# A nanobody interface on a Drexlerviridae tail fiber protein: residue-level notes on successive replacements

## The target and its site

The target was a tail fiber protein from Drexlerviridae, a family of bacteriophages; the sequence used may be only one domain of it. All structures and binding outcomes described here were computed, not measured, and none should be taken as an experimental result.

Target sequence: MRKLTRDEERFKSCLKKSKSKTIHLSTNGSQLFWYFKDVDQTGWHPETITDLIRDDLIQIRLMVGGGAGVAYYQGITWSK

The binder was a nanobody of 116 residues, with three variable loops (CDR1, CDR2 and CDR3) on a conserved framework. Both chains are numbered sequentially from their first residue, so the nanobody numbers do not follow an antibody scheme.

Starting nanobody: EVQLVESGGGQVETGGSLRLSCQASGSLSGFLLVAWFRQRPGKEREFVATIFFRRDVTTYGSSVKGRFTISRDNAKSTVYLQMNSLKPEDTAVYYCYAFWLYGYSWGQGTQVTVSS

Structure prediction before any mutation:
């Protein structure tokens, strides 16, 4: 529908590669970011993922607040 | 739309303490987390601390660990940053940040100045 940013295009590509269809929220002491554990790529700012959800470009089946500082979005699908 | 308002910034001497507050315009219960970031003069915004709301798990930037404590008060819809043993390097604008499934919000920031 709308044009995707470069980071959003990268997310779409990585989502296709991911078997788990799951992103995890992490920090490295400098940033918060989402990433796929099963795809070796730099993650995404939280706003990037939230914008995709808000614009109905992706759907999330389950959101989990994790123990040990880990949260994840599971069952991610790209909308048609 | 959720608004975040920071307060509690100010001027303090090295070794002193301040407590920052971040009050949300609605309930905290919908948030995944609240974090504090800061922007030091001439630097990019950097992570300070976060609290994940489901289990109150906290994480800190290495430069502040052991000196800063993040906490929350659900009844007041407020997240706090207790800053102890302050150093001149902690001088920055401190921003409150929250996100949840369908949105995110930044506060306007509150200035903290630590004098020698």
């Amino acid at each position: 529908m709308r044009k995707l940013t470069r980071d959003e295009e990268r997310f779409k590509s990585c989502l296709k590669k991911s078997k788990s269809k799951t992103i995890h929220l992490s920090t490295n002491g400098s940033q918060l970011f989402w990433y796929f554990k099963d795809v070796d790529q730099t993650g995404w700012h939280p706003e990037t993922i939230t914008d995709l959800i808000r614009d109905d470009l992706i759907q999330i089946r389950l959101m989990v607040g994790g123990g040990a500082g880990v949260a994840y979005y599971q069952g991610i699908t790209w909308s048609k | 739309e959720v608004q975040l308002v920071e307060s509690g910034g100010g001027q303090v001497e090295t070794g002193g303490s301040l407590r920052l507050s971040c009050q949300a315009s609605g309930s905290l219960s919908g948030f995944l987390l609240v974090a504090w970031f800061r922007q030091r003069p001439g630097k990019e915004r950097e992570f300070v601390a976060t609290i994940f709301f489901r289990r109150d798990v906290t994480t800190y930037g290495s430069s502040v660990k052991g000196r800063f404590t993040i906490s929350r008060d659900n009844a007041k819809s407020t997240v706090y940053l207790q800053m102890n043993s302050l150093k001149p390097e902690d001088t920055a604008v401190y921003y409150c940040y929250a996100f949840w499934l369908y949105g995110y919000s930044w506060g306007q920031g509150t200035q903290v100045t630590v004098s020698s």

The modelled site combined three surfaces. Strands supplied a hydrophobic patch that included target Leu25, Leu32, Trp34, Met63, Ala71 and Tyr73. Beside it ran a glycine-rich stretch, target Gly65 to Gly69, with little side-chain bulk and an accessible backbone. A helical segment added target Pro46, Glu47, Thr50, Asp51 and Ile53, bringing negative charge to one side. In the starting model, CDR1 and CDR2 lay mainly over the strands, while CDR3 reached both the hydrophobic patch and the helix.

Each round below applied one or more replacements to the baseline, meaning the best design so far.

## CDR2 and the glycine-rich stretch

The first round combined Val34Ile + Arg54Glu + Val57Ser + Trp100Gly. Val34, in CDR1, had no steady target contact. In CDR2, Arg54 lay against target Gly65 and Val57 against Ala68 and Gly69. Trp100, in CDR3, made only slight contact with Thr50 and Tyr73. The set was predicted to be strongly beneficial and became the baseline. Glu54 now hydrogen-bonded to the backbone of target Gly65, and the backbone of Gly100 hydrogen-bonded to Thr50. Ser57 had only light contact with Gly66 and Gly67, and Ile34 still had none. The two new hydrogen bonds may have contributed, but the four replacements were not separated.

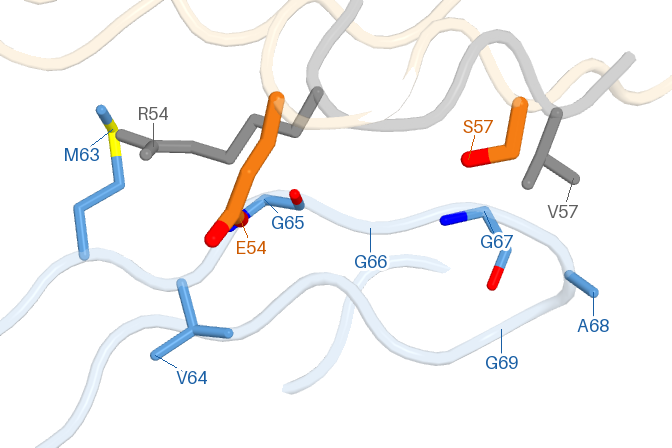
Arg54Glu and Val57Ser beside target Val64, Gly65, Gly66 and Ala68, with old side chains in gray, new ones in orange and target residues in blue. These views use one predicted model apiece and draw its polar contacts as dashes; only those that persist from model to model count as bonds in the text.

## The CDR1 core and the arch of CDR3

The next round paired Leu32Phe + Tyr104His. Leu32, in CDR1, sat among target Trp34, Met63, Gly65 and Ala71. Tyr104, in CDR3, covered Glu47, Thr50 and Asp51 and hydrogen-bonded to Asp51. Together the replacements were predicted to be severely deleterious, and the baseline stood. The model gave no dependable placement for either new residue. Phenylalanine may have been too large for the space leucine filled, though the pair leaves the blame undivided.

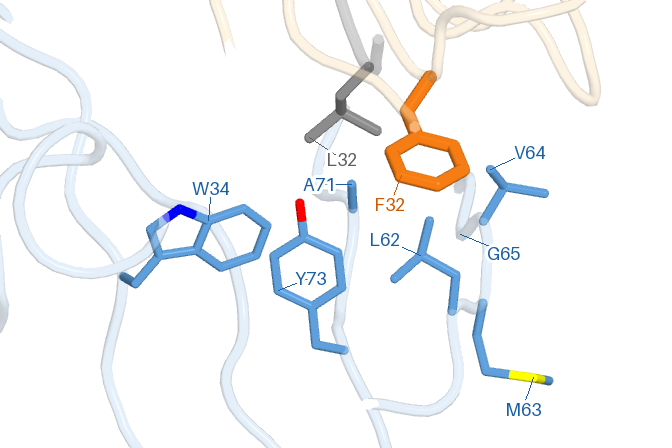
Leu32Phe near target Trp34, Met63, Gly65 and Ala71.

Four neighbouring CDR3 residues then changed at once: Leu101Met + Tyr102Trp + Gly103Tyr + Tyr104Phe. Leu101 contacted target Ile60, Met63 and Tyr73, Tyr102 rested on Ile53, and Gly103 only grazed Thr50 and Arg54. Tyr104 held its contacts with Glu47, Thr50 and Asp51. The prediction was strongly deleterious, so the baseline was unchanged. No reliable interface remained from which to read new contacts. Phenylalanine lacks the hydroxyl of tyrosine, so losing the hydrogen bond to Asp51 is one plausible cause among four changes.

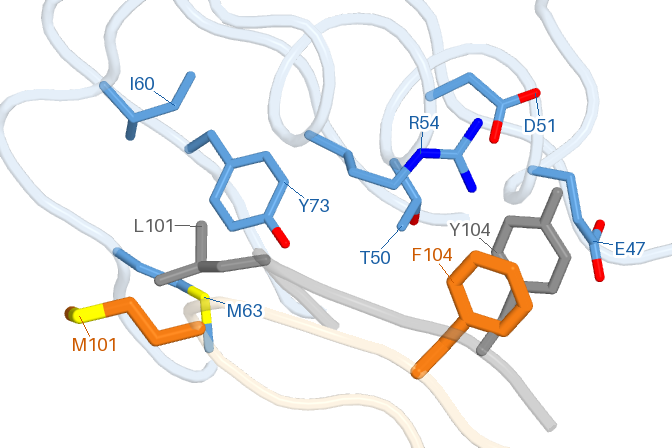
Leu101Met and Tyr104Phe near target Glu47, Asp51, Met63 and Tyr73.

Another round joined Phe52Val + Tyr97His. Phe52, in CDR2, covered target Leu25, Gly66 and Ala71, while Tyr97, in CDR3, contacted Glu47 and hydrogen-bonded to it. This pair, too, was predicted to be highly deleterious and was not carried forward. Neither new side chain had a trustworthy position. Valine is much smaller than phenylalanine and probably covered less of the hydrophobic surface, but the pair does not show which replacement did the damage.

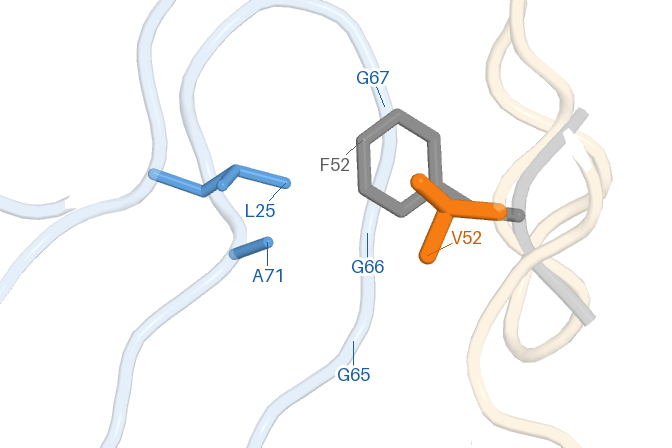
Phe52Val, laid onto the baseline's pose, near target Leu25, Gly66 and Ala71.

Tyr102Leu was tried alone. Tyr102 rested on target Ile53. The replacement was predicted to be deleterious, by a plain but not extreme margin, and the baseline was kept. Leu102 moved its contact to target Arg54, where its backbone also formed a hydrogen bond. That extra bond did not rescue the design; the loss of the aromatic ring over Ile53 is a likely reason.

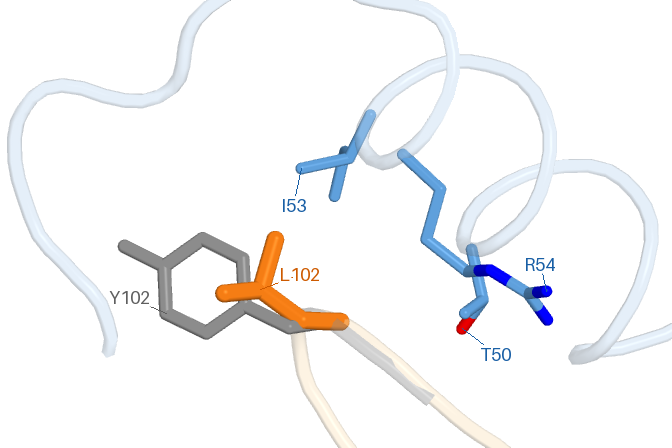
Tyr102Leu near target Thr50, Ile53 and Arg54.

The same replacement returned with a CDR1 change, as Leu32Ile + Tyr102Leu. Leu32 still contacted target Trp34, Met63, Gly65 and Ala71, and Tyr102 still met Ile53. The combination was predicted to be strongly deleterious, and the baseline remained. Ile32 kept only Met63, Leu102 had just faint contacts, and binder Phe99 lost its contact with target Leu25. Because Tyr102Leu alone had done less harm against the same baseline, Leu32Ile probably added to the loss. Isoleucine matches leucine in size but not in shape.

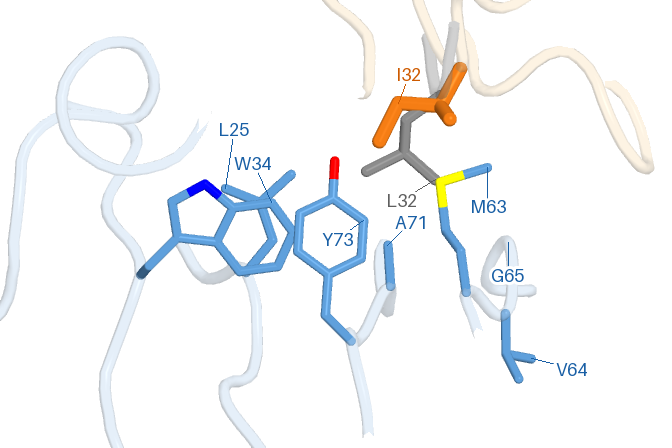
Leu32Ile near target Trp34, Met63, Gly65 and Ala71.

A broader round made Glu54Leu + Thr59Pro + Phe99Ala + Leu101Val. Glu54 hydrogen-bonded to the backbone of target Gly65, and Thr59, also in CDR2, lightly met Thr27. Phe99 contacted Leu25, Trp34 and Pro46, and Leu101 contacted Ile60, Met63 and Tyr73. The set was predicted to be deleterious by a wide margin and was dropped. The model could not place the new residues with any assurance. Two of the replacements shortened hydrophobic side chains in CDR3, which may have weakened its hold, but no single change can be blamed.

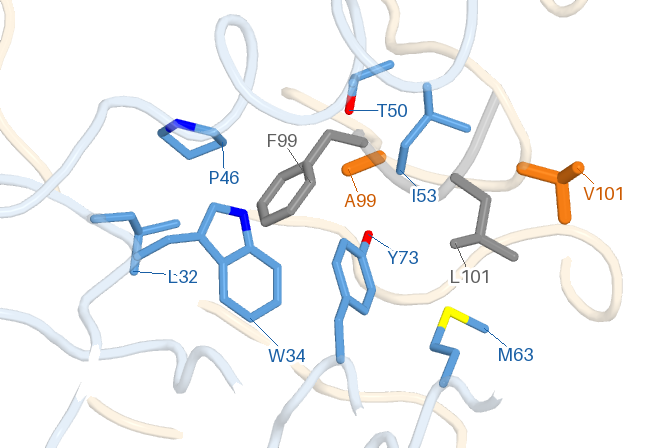
Phe99Ala and Leu101Val, laid onto the baseline's pose, near target Trp34, Pro46, Met63 and Tyr73.

## Position 99 and its CDR3 neighbours

Phe99Leu was examined by itself. As before, Phe99 reached target Leu25, Trp34 and Pro46. The replacement was predicted to be clearly beneficial and was adopted as the baseline. Leu99 kept only Pro46, while the backbone of framework Ser62 gained a hydrogen bond with the backbone of target Gly29. The direct contacts at position 99 do not explain the gain; the new bond at Ser62 may have helped.

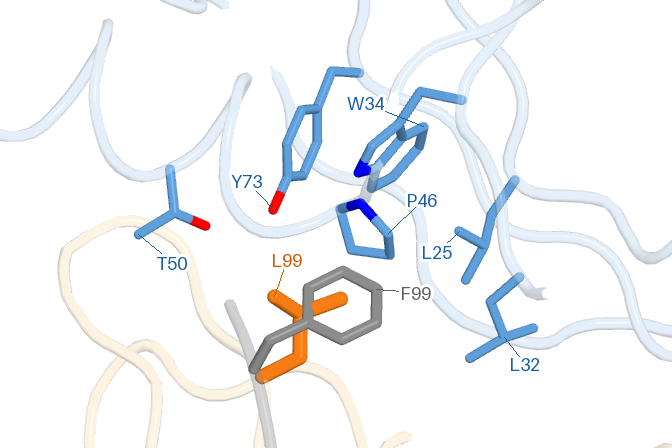
Phe99Leu near target Leu25, Trp34 and Pro46.

Next came Leu101Ile + Tyr104Trp. Leu101 contacted target Ile60, Met63 and Tyr73; Tyr104 covered Glu47, Thr50 and Asp51, with its hydrogen bond to Asp51. The model judged the pair strongly deleterious, leaving the baseline in place. Ile101 kept its old contacts and added Ile53, and Trp104 still covered all three helix residues, but the hydrogen bond to Asp51 was gone. So was the one between Ser62 and Gly29. These lost bonds are a more plausible cause than any lack of hydrophobic contact.

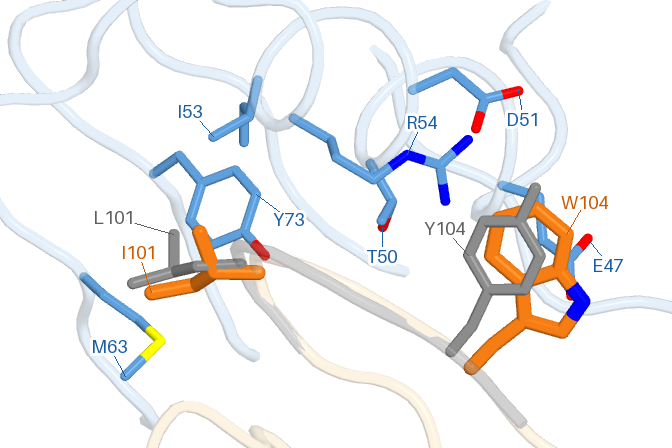
Leu101Ile and Tyr104Trp near target Glu47, Asp51, Met63 and Tyr73.

Tyr104Arg tested position 104 alone, where tyrosine made the contacts just described. It was predicted to be severely deleterious and was not retained. No stable arrangement emerged for Arg104. A positive charge might have been expected to suit target Glu47 and Asp51, so charge attraction apparently could not stand in for the aromatic ring and hydroxyl of tyrosine.

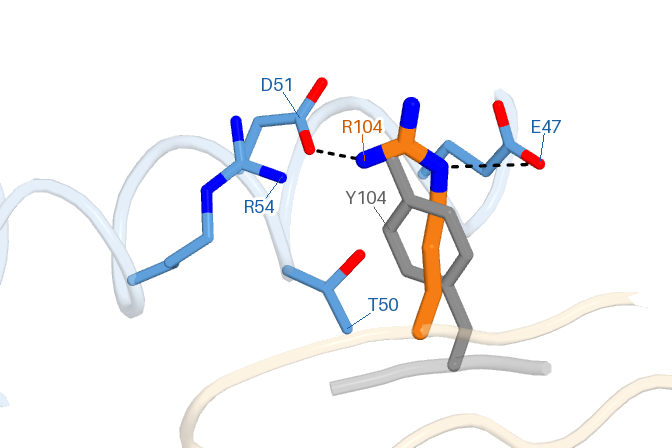
Tyr104Arg near target Glu47, Thr50, Asp51 and Arg54.

## CDR1 position 33 and the middle of CDR3

Leu33Met changed a CDR1 residue that only brushed target Leu25. The replacement was predicted to be neutral, and the baseline was left as it was. Met33 had a similarly slight contact with target Leu32. Exchanging one flexible hydrophobic side chain for another at a lightly used position would be expected to matter little.

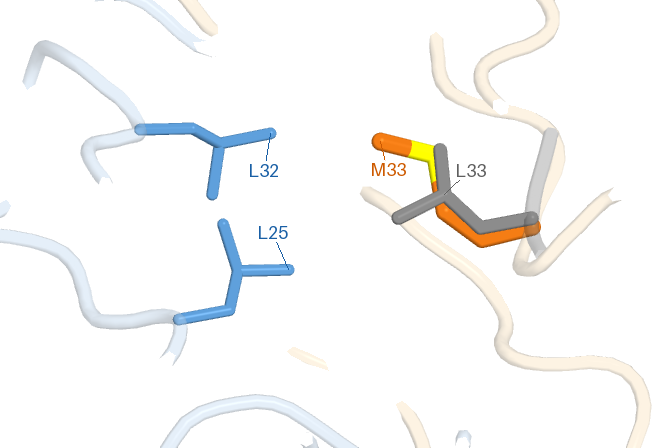
Leu33Met near target Leu25 and Leu32.

Gly100Thr altered the CDR3 glycine whose backbone hydrogen-bonded to target Thr50. By itself, this replacement was predicted to be strongly deleterious, and it was rejected. Thr100 lost that bond and kept only a marginal contact with Thr50. Elsewhere, Leu101 exchanged Met63 for Ile53, and the Ser62 bond to Gly29 disappeared, although Thr59 gained a hydrogen bond to the backbone of Gly69. The added side chain probably disturbed a close backbone approach.

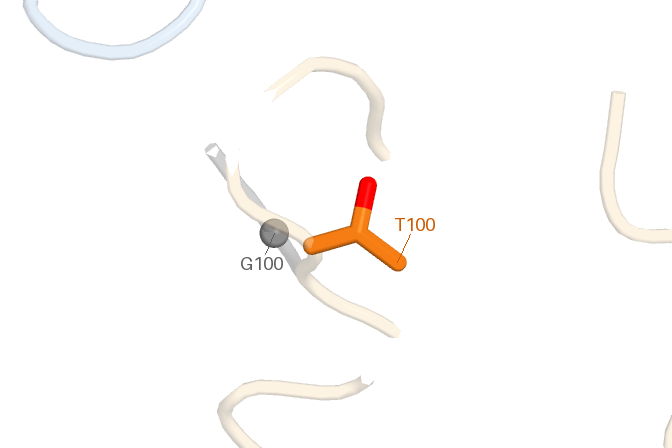
Gly100Thr, with no target residue close enough to be drawn.

Tyr102Phe + Tyr104Asn changed two CDR3 tyrosines. Tyr102 rested on target Ile53, and Tyr104 spanned Glu47, Thr50 and Asp51. The pair was predicted to be heavily deleterious, and the baseline held. Neither residue could be located reliably. Asparagine is polar but has no aromatic ring, a likely handicap at position 104; the effect of Tyr102Phe remains unresolved.

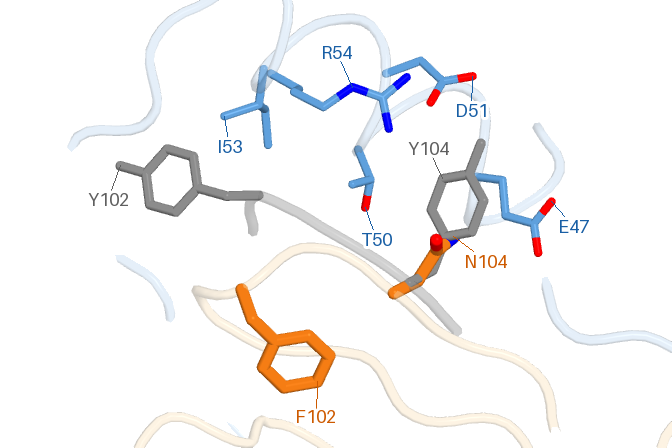
Tyr102Phe and Tyr104Asn, laid onto the baseline's pose, near target Glu47, Thr50, Asp51 and Ile53.

## The helix-facing side of CDR3

Tyr97His + Gly103Ala came next. Tyr97 contacted target Glu47 and hydrogen-bonded to it, while Gly103 made a glancing contact with Thr50. The pair was predicted to be beneficial, by a clear margin, and became the baseline. His97 still lay against Glu47 but without the hydrogen bond, and Ala103 touched Thr50 as lightly as before. These contacts do not explain the improvement. The result does suggest that Phe52Val was the likelier source of harm when Tyr97His was first tried, although the baseline had changed in between.

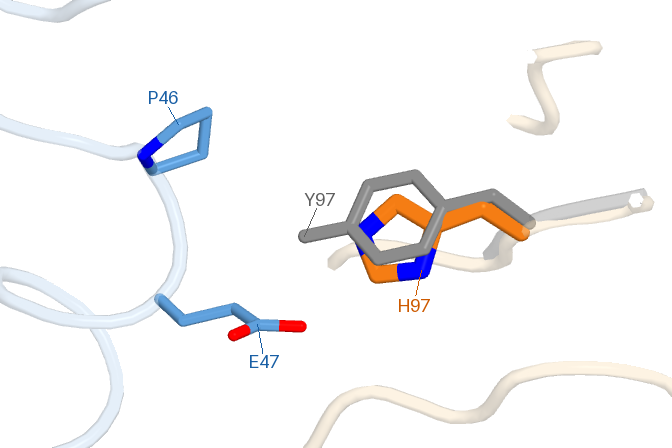
Tyr97His near target Pro46 and Glu47.

Leu101Arg + Tyr104Phe followed. Leu101 contacted target Met63 and Tyr73, and Tyr104 retained its helix contacts and hydrogen bond to Asp51. A strongly deleterious effect was predicted, and the replacements were discarded. The interface could not be modelled dependably. Arginine would place a charge where leucine had met hydrophobic side chains, while phenylalanine could not replace the tyrosine hydroxyl; either may have contributed.

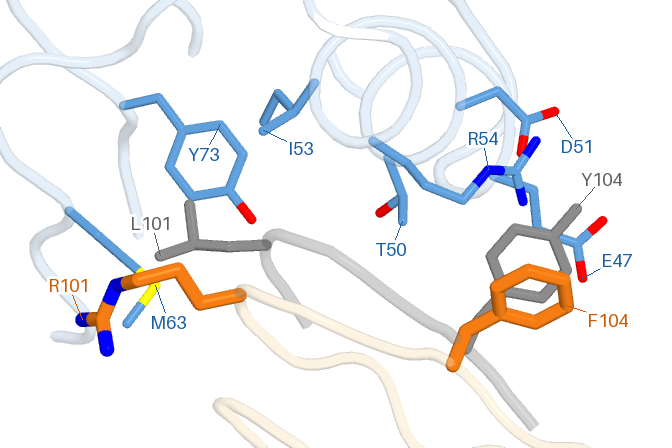
Leu101Arg and Tyr104Phe, laid onto the baseline's pose, near target Glu47, Asp51, Met63 and Tyr73.

In Gly30Ala + Tyr104Asp, the CDR1 glycine had only a slight contact with target Met63, while Tyr104 still covered Glu47, Thr50 and Asp51. The outcome was predicted to be deleterious to a large degree, so the baseline did not change. No credible placement was obtained for the new residues. A negative charge at position 104 would probably be repelled by target Glu47 and Asp51, though Gly30Ala was not tested separately.

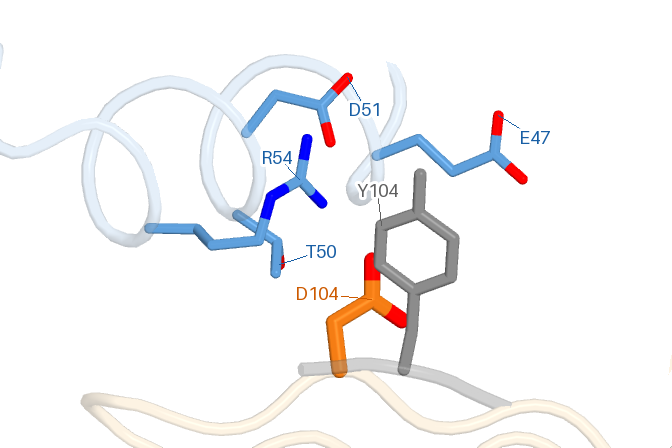
Tyr104Asp near target Glu47, Thr50, Asp51 and Arg54.

A further round combined Glu54Leu + His97Tyr + Gly100Ser + Leu101Arg. Glu54 hydrogen-bonded to the backbone of target Gly65, His97 lay against Glu47, the backbone of Gly100 bonded to Thr50, and Leu101 met Met63 and Tyr73. The combination was predicted to be strongly deleterious and went no further. Tyr97 regained its hydrogen bond to Glu47, and Ser100 kept the backbone bond to Thr50. Leu54, however, had only packing contacts with Val64 and Gly65, and Arg101 left Met63 and Tyr73 for Ile53. Loss of hydrophobic contact at position 101 is a reasonable suspect, but not an isolated one.

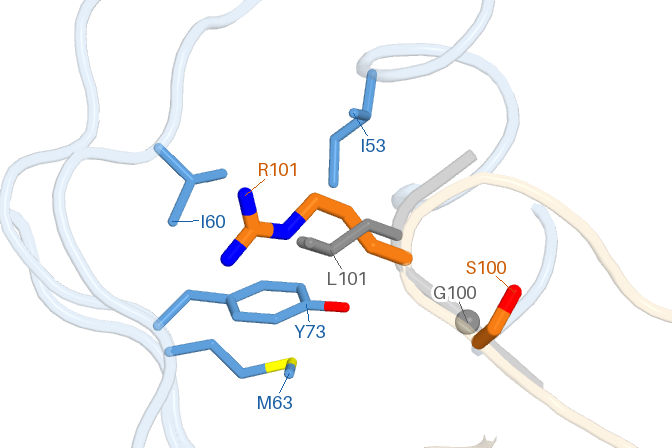
Gly100Ser and Leu101Arg near target Ile53, Ile60, Met63 and Tyr73.

Gly100Arg put a long, charged side chain at the glycine whose backbone bonded to target Thr50. Alone, it was predicted to be severely deleterious, and the baseline stayed in force. Arg100 lost the backbone bond and made only weak contact with Thr50 and Tyr73, while Leu101 gained Ile53. As with threonine, the extra bulk probably interfered with the backbone's approach.

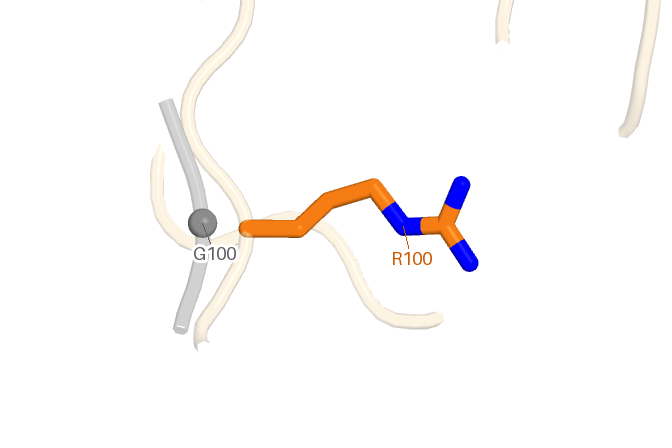
Gly100Arg, with no target residue close enough to be drawn.

## The resulting interface

The best design overall was the one established by Tyr97His + Gly103Ala. It differed from the starting nanobody by Val34Ile, Arg54Glu, Val57Ser, Tyr97His, Phe99Leu, Trp100Gly and Gly103Ala, and was predicted to be far better than that start.

Final nanobody: EVQLVESGGGQVETGGSLRLSCQASGSLSGFLLIAWFRQRPGKEREFVATIFFERDSTTYGSSVKGRFTISRDNAKSTVYLQMNSLKPEDTAVYYCHALGLYAYSWGQGTQVTVSS

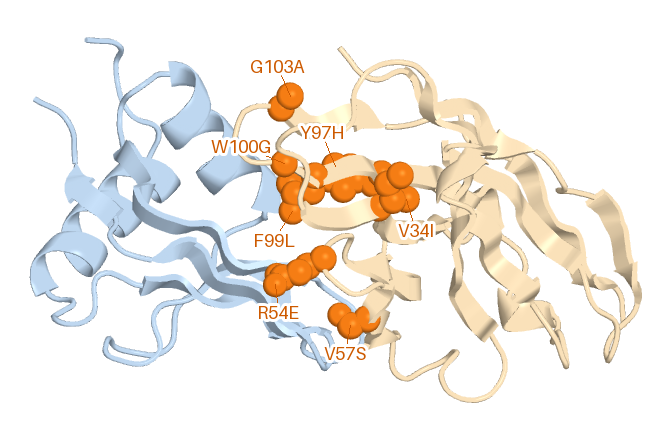
The whole final complex, with the target in pale blue, the binder in pale orange and the side chains that differ from the start as orange spheres.

## What this target wants from a binder

The predictions favored a hydrophobic centre flanked by polar contacts. Leucine at 32 suited target Trp34, Met63, Gly65 and Ala71; phenylalanine and isoleucine there appeared only in losing pairs, with the evidence against isoleucine somewhat stronger. Phenylalanine at 52 covered Leu25 and Ala71, and valine was probably too small. Leucine at 101 served Met63 and Tyr73. Methionine, valine, isoleucine and arginine all accompanied large losses there, but never alone, so caution is advised rather than a firm rule.

Toward the helix, tyrosine at 104 was the most consistent requirement. Histidine, phenylalanine, tryptophan, arginine, asparagine and aspartate all coincided with large predicted losses, and arginine did so alone. An aromatic ring together with a hydroxyl best fits this pattern. Tyrosine at 102 was favored over leucine against Ile53. Position 97 was more tolerant, with histidine accepted beside Glu47, and leucine at 99 was preferred to phenylalanine.

Small size mattered at position 100. Glycine allowed a backbone hydrogen bond to Thr50, while threonine and arginine were each strongly unfavorable alone; serine kept the bond but was tested only in a losing group. Beside the glycine-rich stretch, short polar side chains that reach the target's backbone looked suitable: Glu54 bonded to Gly65, and Ser57 to Gly66 and Gly69 in the final model. Their separate contributions remain unknown. The predictions therefore favor keeping the hydrophobic centre, Tyr104 and Gly100 intact, avoiding bulk at 100 and charge at 101 or 104, and exploring lightly used positions such as 33, where methionine made no difference.